The target is the sulfur carrier subunit of molybdopterin synthase from Synechococcus, a small protein that delivers sulfur during molybdenum cofactor synthesis. Its site takes in a strand rich in charged side chains, along with neighbouring loops and helices.

Target sequence: MTTATVRVLLFGRLREEHGWRERRVELPRPATTAAQLQEALGIHCPGLRWAVNQDFAPPDHLLQPDDELAFLPPITGG

The binder is a nanobody, numbered sequentially along its chain, and starts as: QVQLQESGGGLVQAGGSLRLTCALSERDGYLERLGWFRQPPGKEREFVASLMWSGDTTHYTDSVKGRFTISRDNAENTLYLQMNSLKTEDTAVYYCAALWPIPGNFFIFSWYWGQGTQVTVSS

Predicted complex (target, then binder):
């Protein structure tokens, strides 16, 4: 395998909507941001936050090989 | 081994329409997602539209919403992109893409790409 992959983690309702919680996914281009990978995977959620390697990250964060990217929907009270 | 082949590109006036076609050489039940990306001159490849293999859920980048429609014909293993109201900024090489698990490891998903088809929108 000659291309970079990252671990993608879904939390909250995203797990139910997509039917999975974790996958390793090849980046669709060498320079891929968190938001770009989200879009390519069809993940859409108002108020979504991103975490890379367990630290909150902006949507324009450039992903590196073997990064862990988590998509965190807003927490609802109820 | 899947192969993707695009067609339907060409030169078109702004405001015009084109329909892109992507033929897949094979398909199985592990196919996750089909989509279109494009690479404008001097820029990086960017997402355009995709559909989920299961359930036909579609997604579009904001700049094409309302103008482009992605669809498929499972009987013919074909993905389409109908592009209406074309603008000069839509000029790009358009790539068909499939997201699929790699052979031998269903936890790793890779993108498989076509060769690209040039779309040029003149003013």
């Amino acid at each position: 395998m000659t291309t970079a992959t990252v671990r993608v983690l879904l939390f909250g309702r995203l797990r139910e909507e997509h039917g999975w919680r974790e996958r390793r996914v090849e980046l669709p281009r060498p320079a891929t941001t968190a938001a770009q990978l989200q879009e390519a995977l069809g993940i859409h959620c108002p108020g979504l936050r991103w975490a890379v390697n367990q630290d909150f990250a902006p949507p324009d964060h450039l992903l590196q090989p073997d990064d862990e990217l988590a998509f965190l929907p807003p927490i609802t009270g109820g | 081994q899947v192969q993707l082949q695009e067609s339907g590109g060409g030169l078109v006036q702004a405001g015009g329409s084109l329909r892109l076609t992507c033929a897949l050489s094979e398909r199985d039940g592990y196919l996750e997602r089909l989509g279109w990306f494009r690479q404008p001159p001097g820029k990086e490849r960017e997402f355009v539209a995709s559909l989920m293999w299961s359930g036909d859920t579609t997604h579009y980048t904001d700049s094409v919403k309302g103008r482009f429609t992605i669809s498929r014909d499972n009987a013919e293993n074909t993905l389409y992109l109908q592009m209406n109201s074309l603008k000069t900024e839509d000029t790009a090489v358009y790539y068909c893409a499939a997201l699929w698990p790699i052979p031998g490891n269903f936890f790793i998903f890779s993108w498989y790409w076509g060769q690209g088809t040039q779309v040029t929108v003149s003013s």

Initially, its CDR3 loop pairs backbone to backbone with the target's strand at Arg24 and Glu26, while its framework meets the target's Pro28, Arg29, Glu39 and Ala40. All structures are predicted, and every effect comes from a computed assessment of the interface, not from measurement. Each variant is made from the running best and compared with it.

Q: The binder's Phe109, in CDR3, rests against the target's Arg23 and Val25 and makes backbone hydrogen bonds with Arg24 and Glu26. What happens with aspartate in place of Phe109?

A: Predicted binding is greatly reduced, and the starting design stays. No reliable complex emerges. Aspartate might seem a good partner for arginine, but this position probably needs a nonpolar side chain to cover the strand.

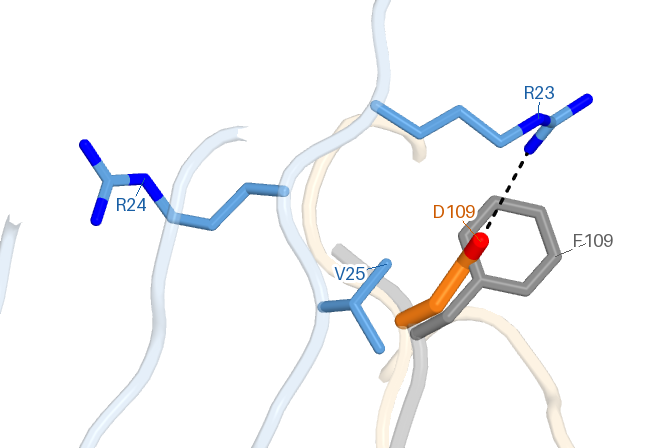
Aspartate (orange) in place of Phe109 (gray), near the target's Arg23, Arg24 and Val25 (blue). These views use one predicted model apiece and draw its polar contacts as dashes; the discussion ignores those that don't recur across predictions.

Q: Met52, in CDR2, has no lasting contact with the target. What does arginine in place of Met52 do?

A: It comes out ahead in the prediction and becomes the running best. Arg52 hydrogen-bonds to the backbone of the target's Glu17 and His18 and lies against His18. Its long side chain, tipped with hydrogen-bond donors, likely suits exposed carbonyls on this helix.

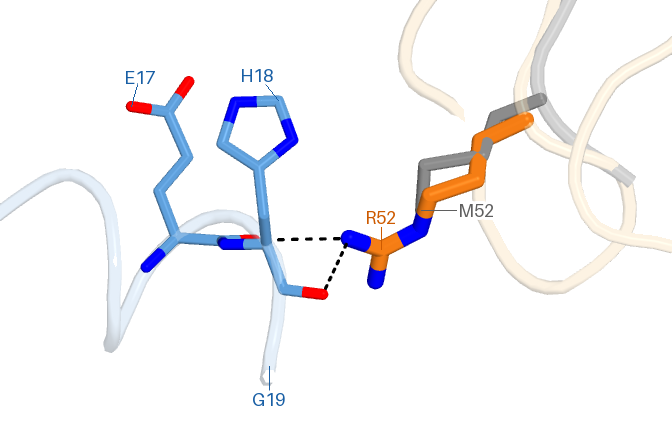
Arginine in place of Met52, with the target's Glu17, His18 and Gly19.

Q: Ser110, in CDR3, touches the target's Glu26. How does leucine in place of Ser110 fare?

A: Predicted binding is improved, and Leu110 is carried forward. The partner is still Glu26. Glutamate has a nonpolar stem beneath its charge, which leucine probably covers better than serine can.

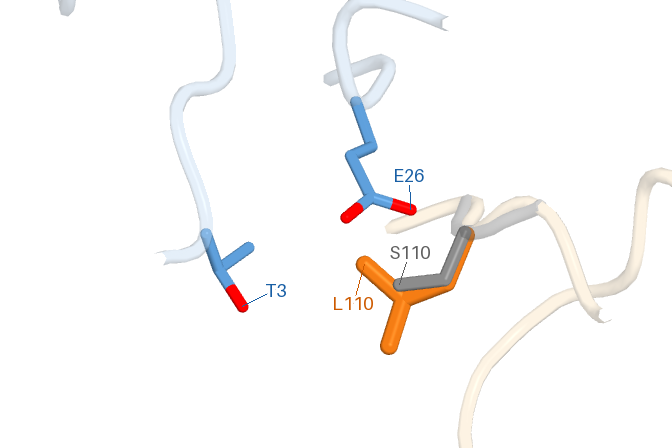
Leucine in place of Ser110, beside the target's Thr3 and Glu26.

Q: His59, in CDR2, now only grazes the target's His44, and Ile108, in CDR3, leans on the target's Arg24. What about asparagine in place of His59 with valine in place of Ile108?

A: Predicted binding is essentially unchanged, so neither is kept. Asn59 hydrogen-bonds to the backbone of the target's Glu39 and touches Gly42, while Val108 still meets Arg24. Both substitutions may be tolerated, or their effects may cancel.

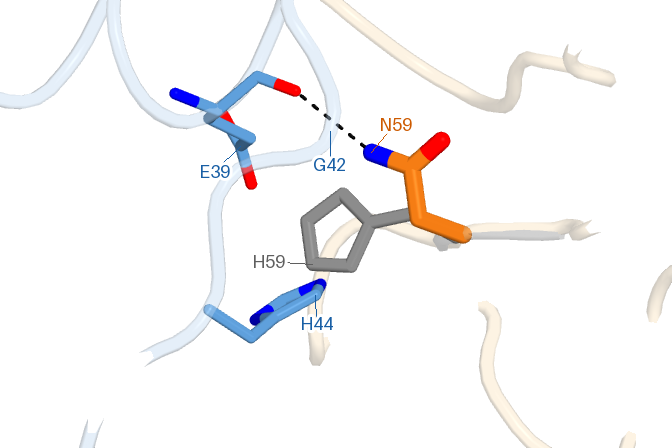
Asparagine in place of His59, near the target's Glu39, Gly42 and His44.

Q: Glu32, in CDR1, forms a salt bridge with the target's Arg23, and Ile108 lies against the target's Arg24. What follows from aspartate in place of each?

A: The variant falls far behind in the prediction and is dropped. Asp32 keeps the salt bridge and Asp108 still touches Arg24, so the contacts do not explain the loss, and neither substitution can be singled out.

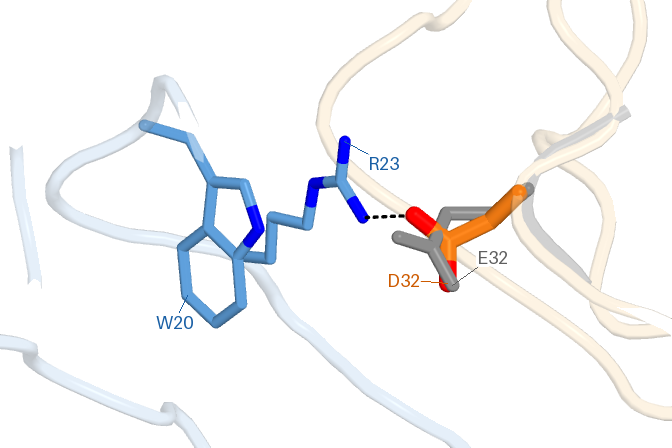
Aspartate in place of Glu32, with the target's Trp20 and Arg23.

Q: Arg33, in CDR1, sits against the target's Leu41 and hydrogen-bonds to its backbone. What is the effect of lysine in place of Arg33?

A: This variant is predicted to bind much more weakly and is set aside. Its position on the target becomes uncertain. Since the charge is preserved, arginine's reach and flat hydrogen-bonding tip are probably what matter.

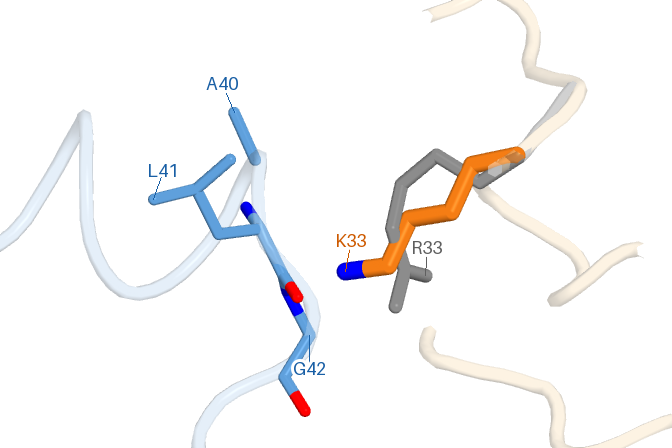
Lysine in place of Arg33, overlaid on the earlier pose near the target's Ala40, Leu41 and Gly42.

Q: Trp111, in CDR3, hydrogen-bonds with the target's Glu26 and nestles against Glu26, Pro28 and Ala40. How does leucine in place of Trp111 compare?

A: Predicted binding drops sharply, so tryptophan stays. The model finds no dependable arrangement. Leucine is likely too small to span these residues, and its side chain cannot donate a hydrogen bond.

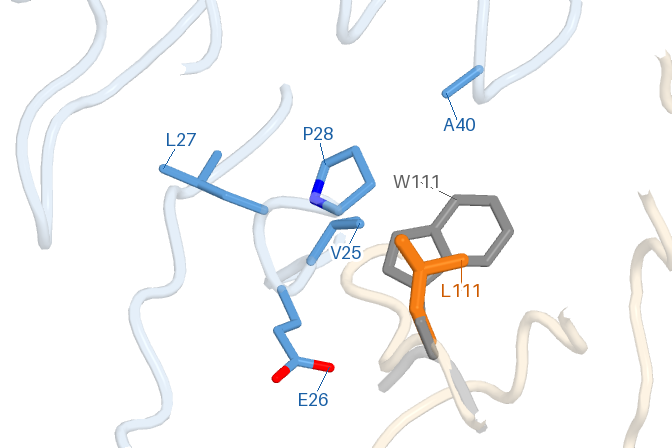
Leucine in place of Trp111, overlaid on the earlier pose by the target's Glu26, Pro28 and Ala40.

Q: Glu32 pairs with the target's Arg23. What happens with tyrosine in place of Glu32?

A: It comes out behind in the prediction and is not kept. Tyr32 hydrogen-bonds to the target's His18 and Trp20 and rests on Trp20, but these gains apparently do not repay the lost salt bridge.

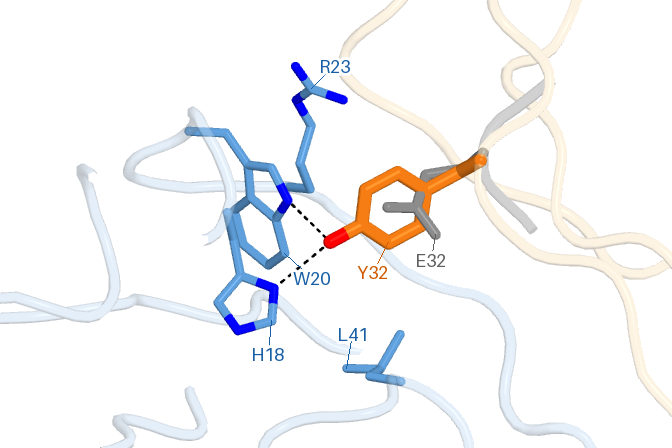
Tyrosine in place of Glu32, among the target's His18, Trp20, Arg23 and Leu41.

Q: Arg52 reaches the backbone of the target's Glu17 and His18. What does proline in place of Arg52 do?

A: Predicted binding is reduced, and arginine remains. Pro52 makes no consistent contact, and the binder's Thr61 also loses a hydrogen bond to the target's Glu39. Proline cannot reach the helix and may also distort CDR2.

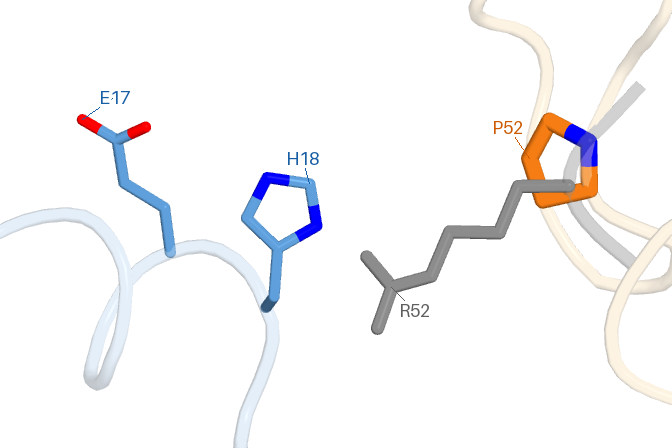
Proline in place of Arg52, with the target's Glu17 and His18.

Q: Leu110 covers part of the target's Glu26. How does isoleucine in place of Leu110 fare?

A: The two come out about level in the prediction, and leucine stays. Ile110 meets the same glutamate, suggesting that nonpolar bulk of this size counts for more than its branching.

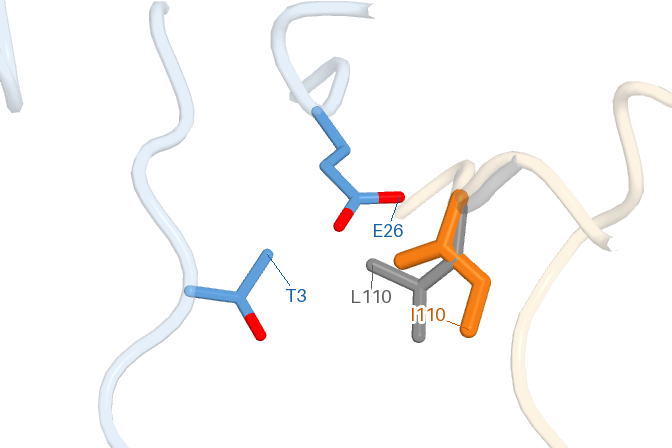
Isoleucine in place of Leu110, beside the target's Thr3 and Glu26.

Q: Arg52 contacts the target's Glu17 and His18, while Phe107, in CDR3, pairs through its backbone with the target's Arg24. What about glutamate in place of Arg52 with tyrosine in place of Phe107?

A: Much weaker binding is predicted, and both are discarded. No trustworthy complex is found. Glutamate would plausibly be repelled by Glu17 and the carbonyls that suit arginine, though tyrosine may contribute too.

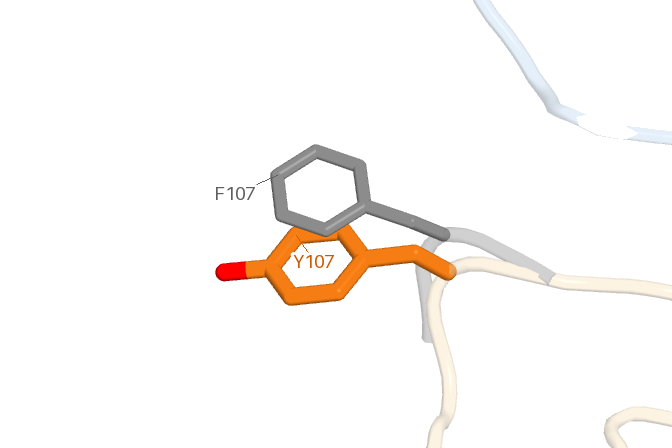
Tyrosine in place of Phe107, overlaid on the earlier pose, with no target residue close enough to draw.

Q: Trp111 spans the target's Glu26, Pro28 and Ala40. What is the effect of arginine in place of Trp111?

A: The prediction puts it far behind the running best, which stands. The binder has no clear placement. Arginine is long and can donate hydrogen bonds, but its charged tip probably suits proline and alanine poorly.

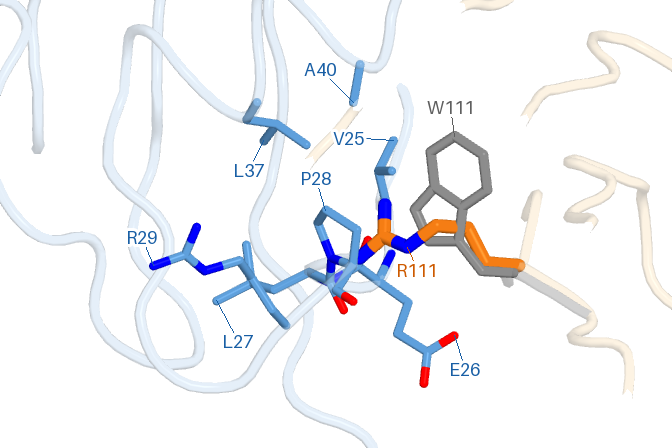
Arginine in place of Trp111, overlaid on the earlier pose near the target's Glu26, Pro28 and Ala40.

Q: Glu32 bridges to the target's Arg23, and Leu110 touches the target's Glu26. What follows from isoleucine in place of Glu32 with tyrosine in place of Leu110?

A: Predicted binding is greatly reduced, and neither is retained. Ile32 loses touch with the target, while Tyr110 still meets Glu26. The binder's Arg33, Phe106 and Phe109 gain contacts with the target's Gly42, Arg23 and Trp20, respectively. The missing salt bridge is a likely cost, but tyrosine's share is unknown.

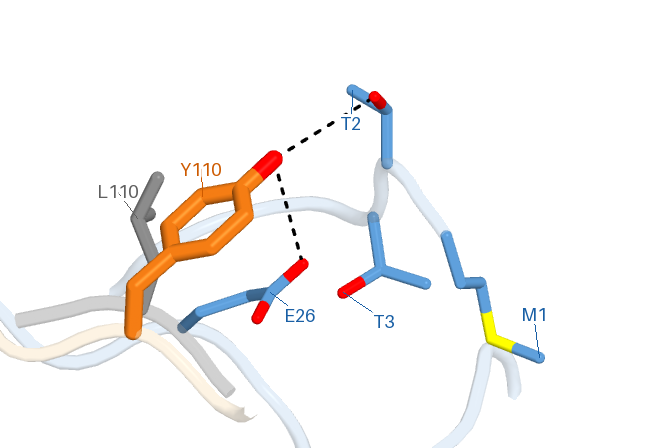
Tyrosine in place of Leu110, near the target's Met1, Thr2, Thr3 and Glu26.

Q: Phe109 now lies against the target's Arg23, with its backbone bonded to Arg24 and Glu26. What does arginine in place of Phe109 do?

A: It is predicted to bind far more weakly and is dropped. No convincing complex forms in the model. Repulsion from Arg23 is possible, but aspartate fared badly too, so the shared problem is more likely charge at a position needing nonpolar contact.

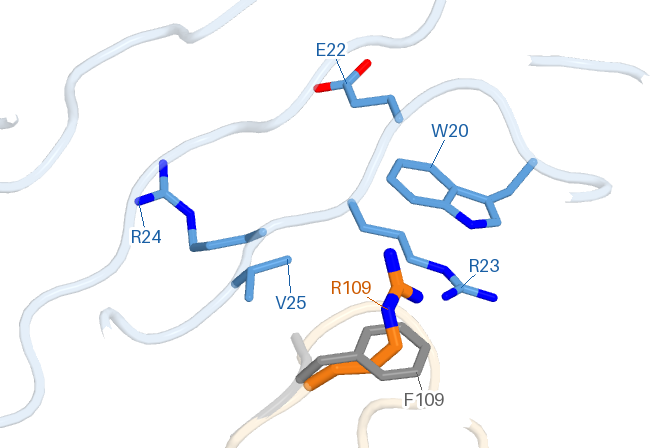
Arginine in place of Phe109, overlaid on the earlier pose by the target's Arg23, Arg24 and Val25.

Q: Trp100, in CDR3, has no persistent target contact, and Phe109 sits on the target's strand at Arg23. What happens with methionine in place of Trp100 and leucine in place of Phe109?

A: The variant is predicted to bind more tightly and becomes the running best. Leu109 keeps the backbone pairing and touches the target's Arg23 and Val25, while Met100 stays out of contact. The binder's Phe106 gains a backbone hydrogen bond and packing with Arg23, and Ile108 leaves the target's Arg24. CDR3 may settle more snugly, though neither substitution alone can take the credit.

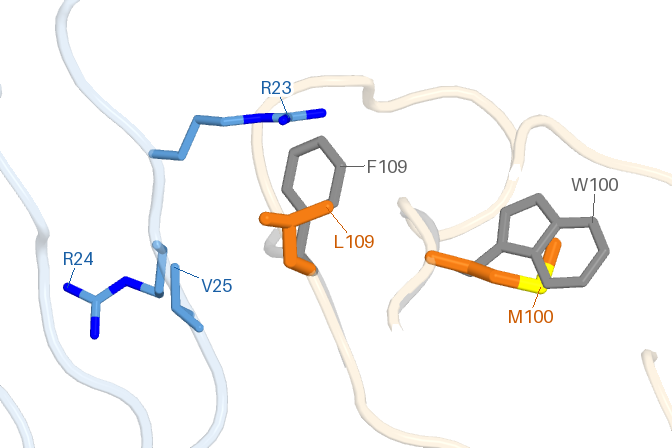
Leucine in place of Phe109 and methionine in place of Trp100, with the target's Arg23, Arg24 and Val25.

Q: Thr57, in CDR2, makes no regular contact with the target. How does arginine in place of Thr57 compare?

A: Predicted binding is about the same, so threonine stays. Arg57 finds no partner either, probably because it lies too far from the target.

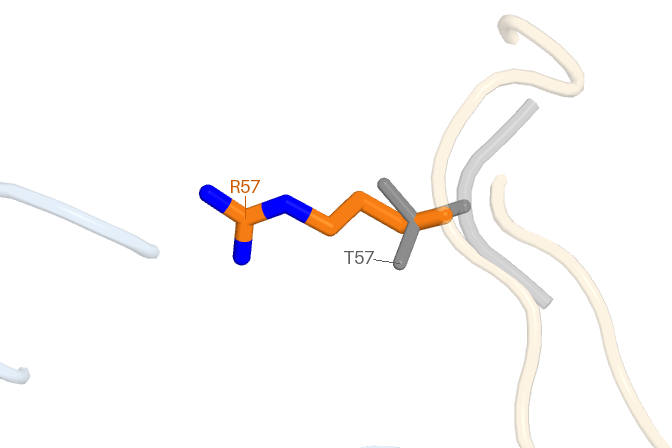
Arginine in place of Thr57, with no target residue close enough to draw.

Q: Arg33 now simply rests against the target's Leu41, and Trp111 still meets the target's Glu26, Pro28 and Ala40. What about threonine in place of Arg33 with leucine in place of Trp111?

A: The pair comes out far behind in the prediction and is rejected. The modelled complex is unreliable. Leu111 alone was very costly earlier and could explain this, leaving threonine's effect unknown.

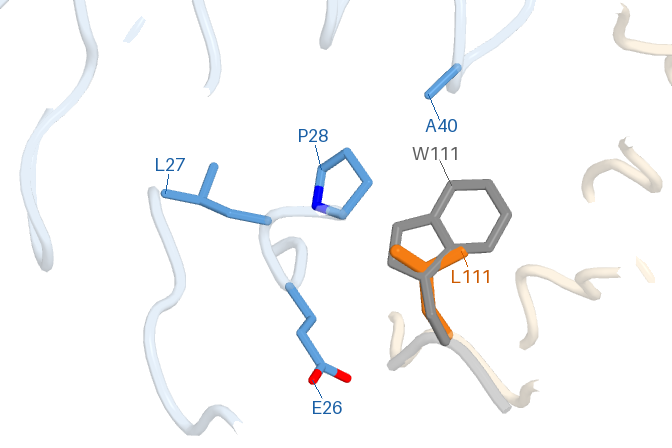
Leucine in place of Trp111, near the target's Glu26, Leu27, Pro28 and Ala40.

Q: Trp111 hydrogen-bonds with the target's Glu26 and covers Pro28 and Ala40. What does tyrosine in place of Trp111 do?

A: Predicted binding falls steeply, and tryptophan is retained. Again the model cannot place the binder with assurance. An aromatic ring is apparently not enough: tryptophan's broad double ring and the position of its ring NH probably provide a fit that leucine, arginine and tyrosine all miss.

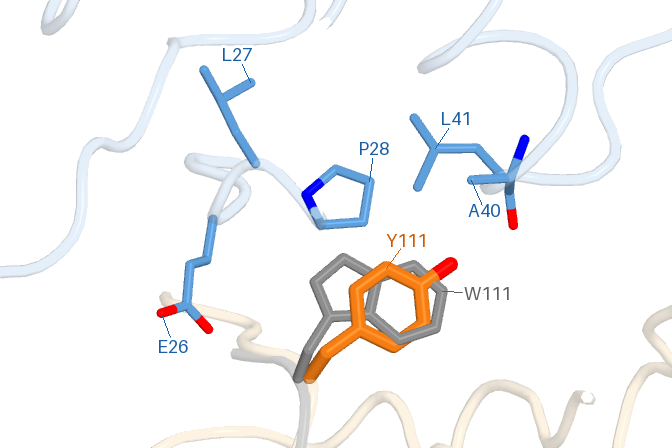
Tyrosine in place of Trp111, overlaid on the earlier pose near the target's Glu26, Pro28 and Ala40.

The best design overall carries Arg52, Met100, Leu109 and Leu110. It comes out far ahead of the start in the prediction, with a confidently modelled interface.

Final sequence: QVQLQESGGGLVQAGGSLRLTCALSERDGYLERLGWFRQPPGKEREFVASLRWSGDTTHYTDSVKGRFTISRDNAENTLYLQMNSLKTEDTAVYYCAALMPIPGNFFILLWYWGQGTQVTVSS

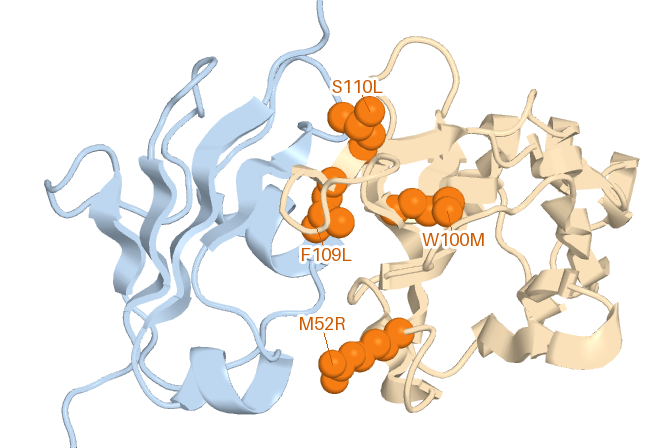
The final complex, with the target pale blue, the binder pale orange and side chains differing from the start as orange spheres.

Against this target, the predictions favor a CDR3 that pairs its backbone with the target's Arg24 and Glu26 and covers the strand with nonpolar side chains. That means tryptophan at binder position 111, leucine or isoleucine at 110, and a hydrophobic residue at 109, where leucine did best in company with Met100.

Around this core, they favor the binder's Glu32 opposite the target's Arg23, and Arg33 against the target's Leu41. Arginine is also preferred at 52, although its contacts with the target's helix do not persist in the final model. The framework supplies untested support: Phe37, Phe47 and Trp113 meet the target's Pro28, Glu39 and Ala40, and Glu44 forms a salt bridge with the target's Arg29.

The predictions argue against either charge at 109, lysine at 33, proline at 52, giving up the salt bridge at 32, and every tested replacement for Trp111.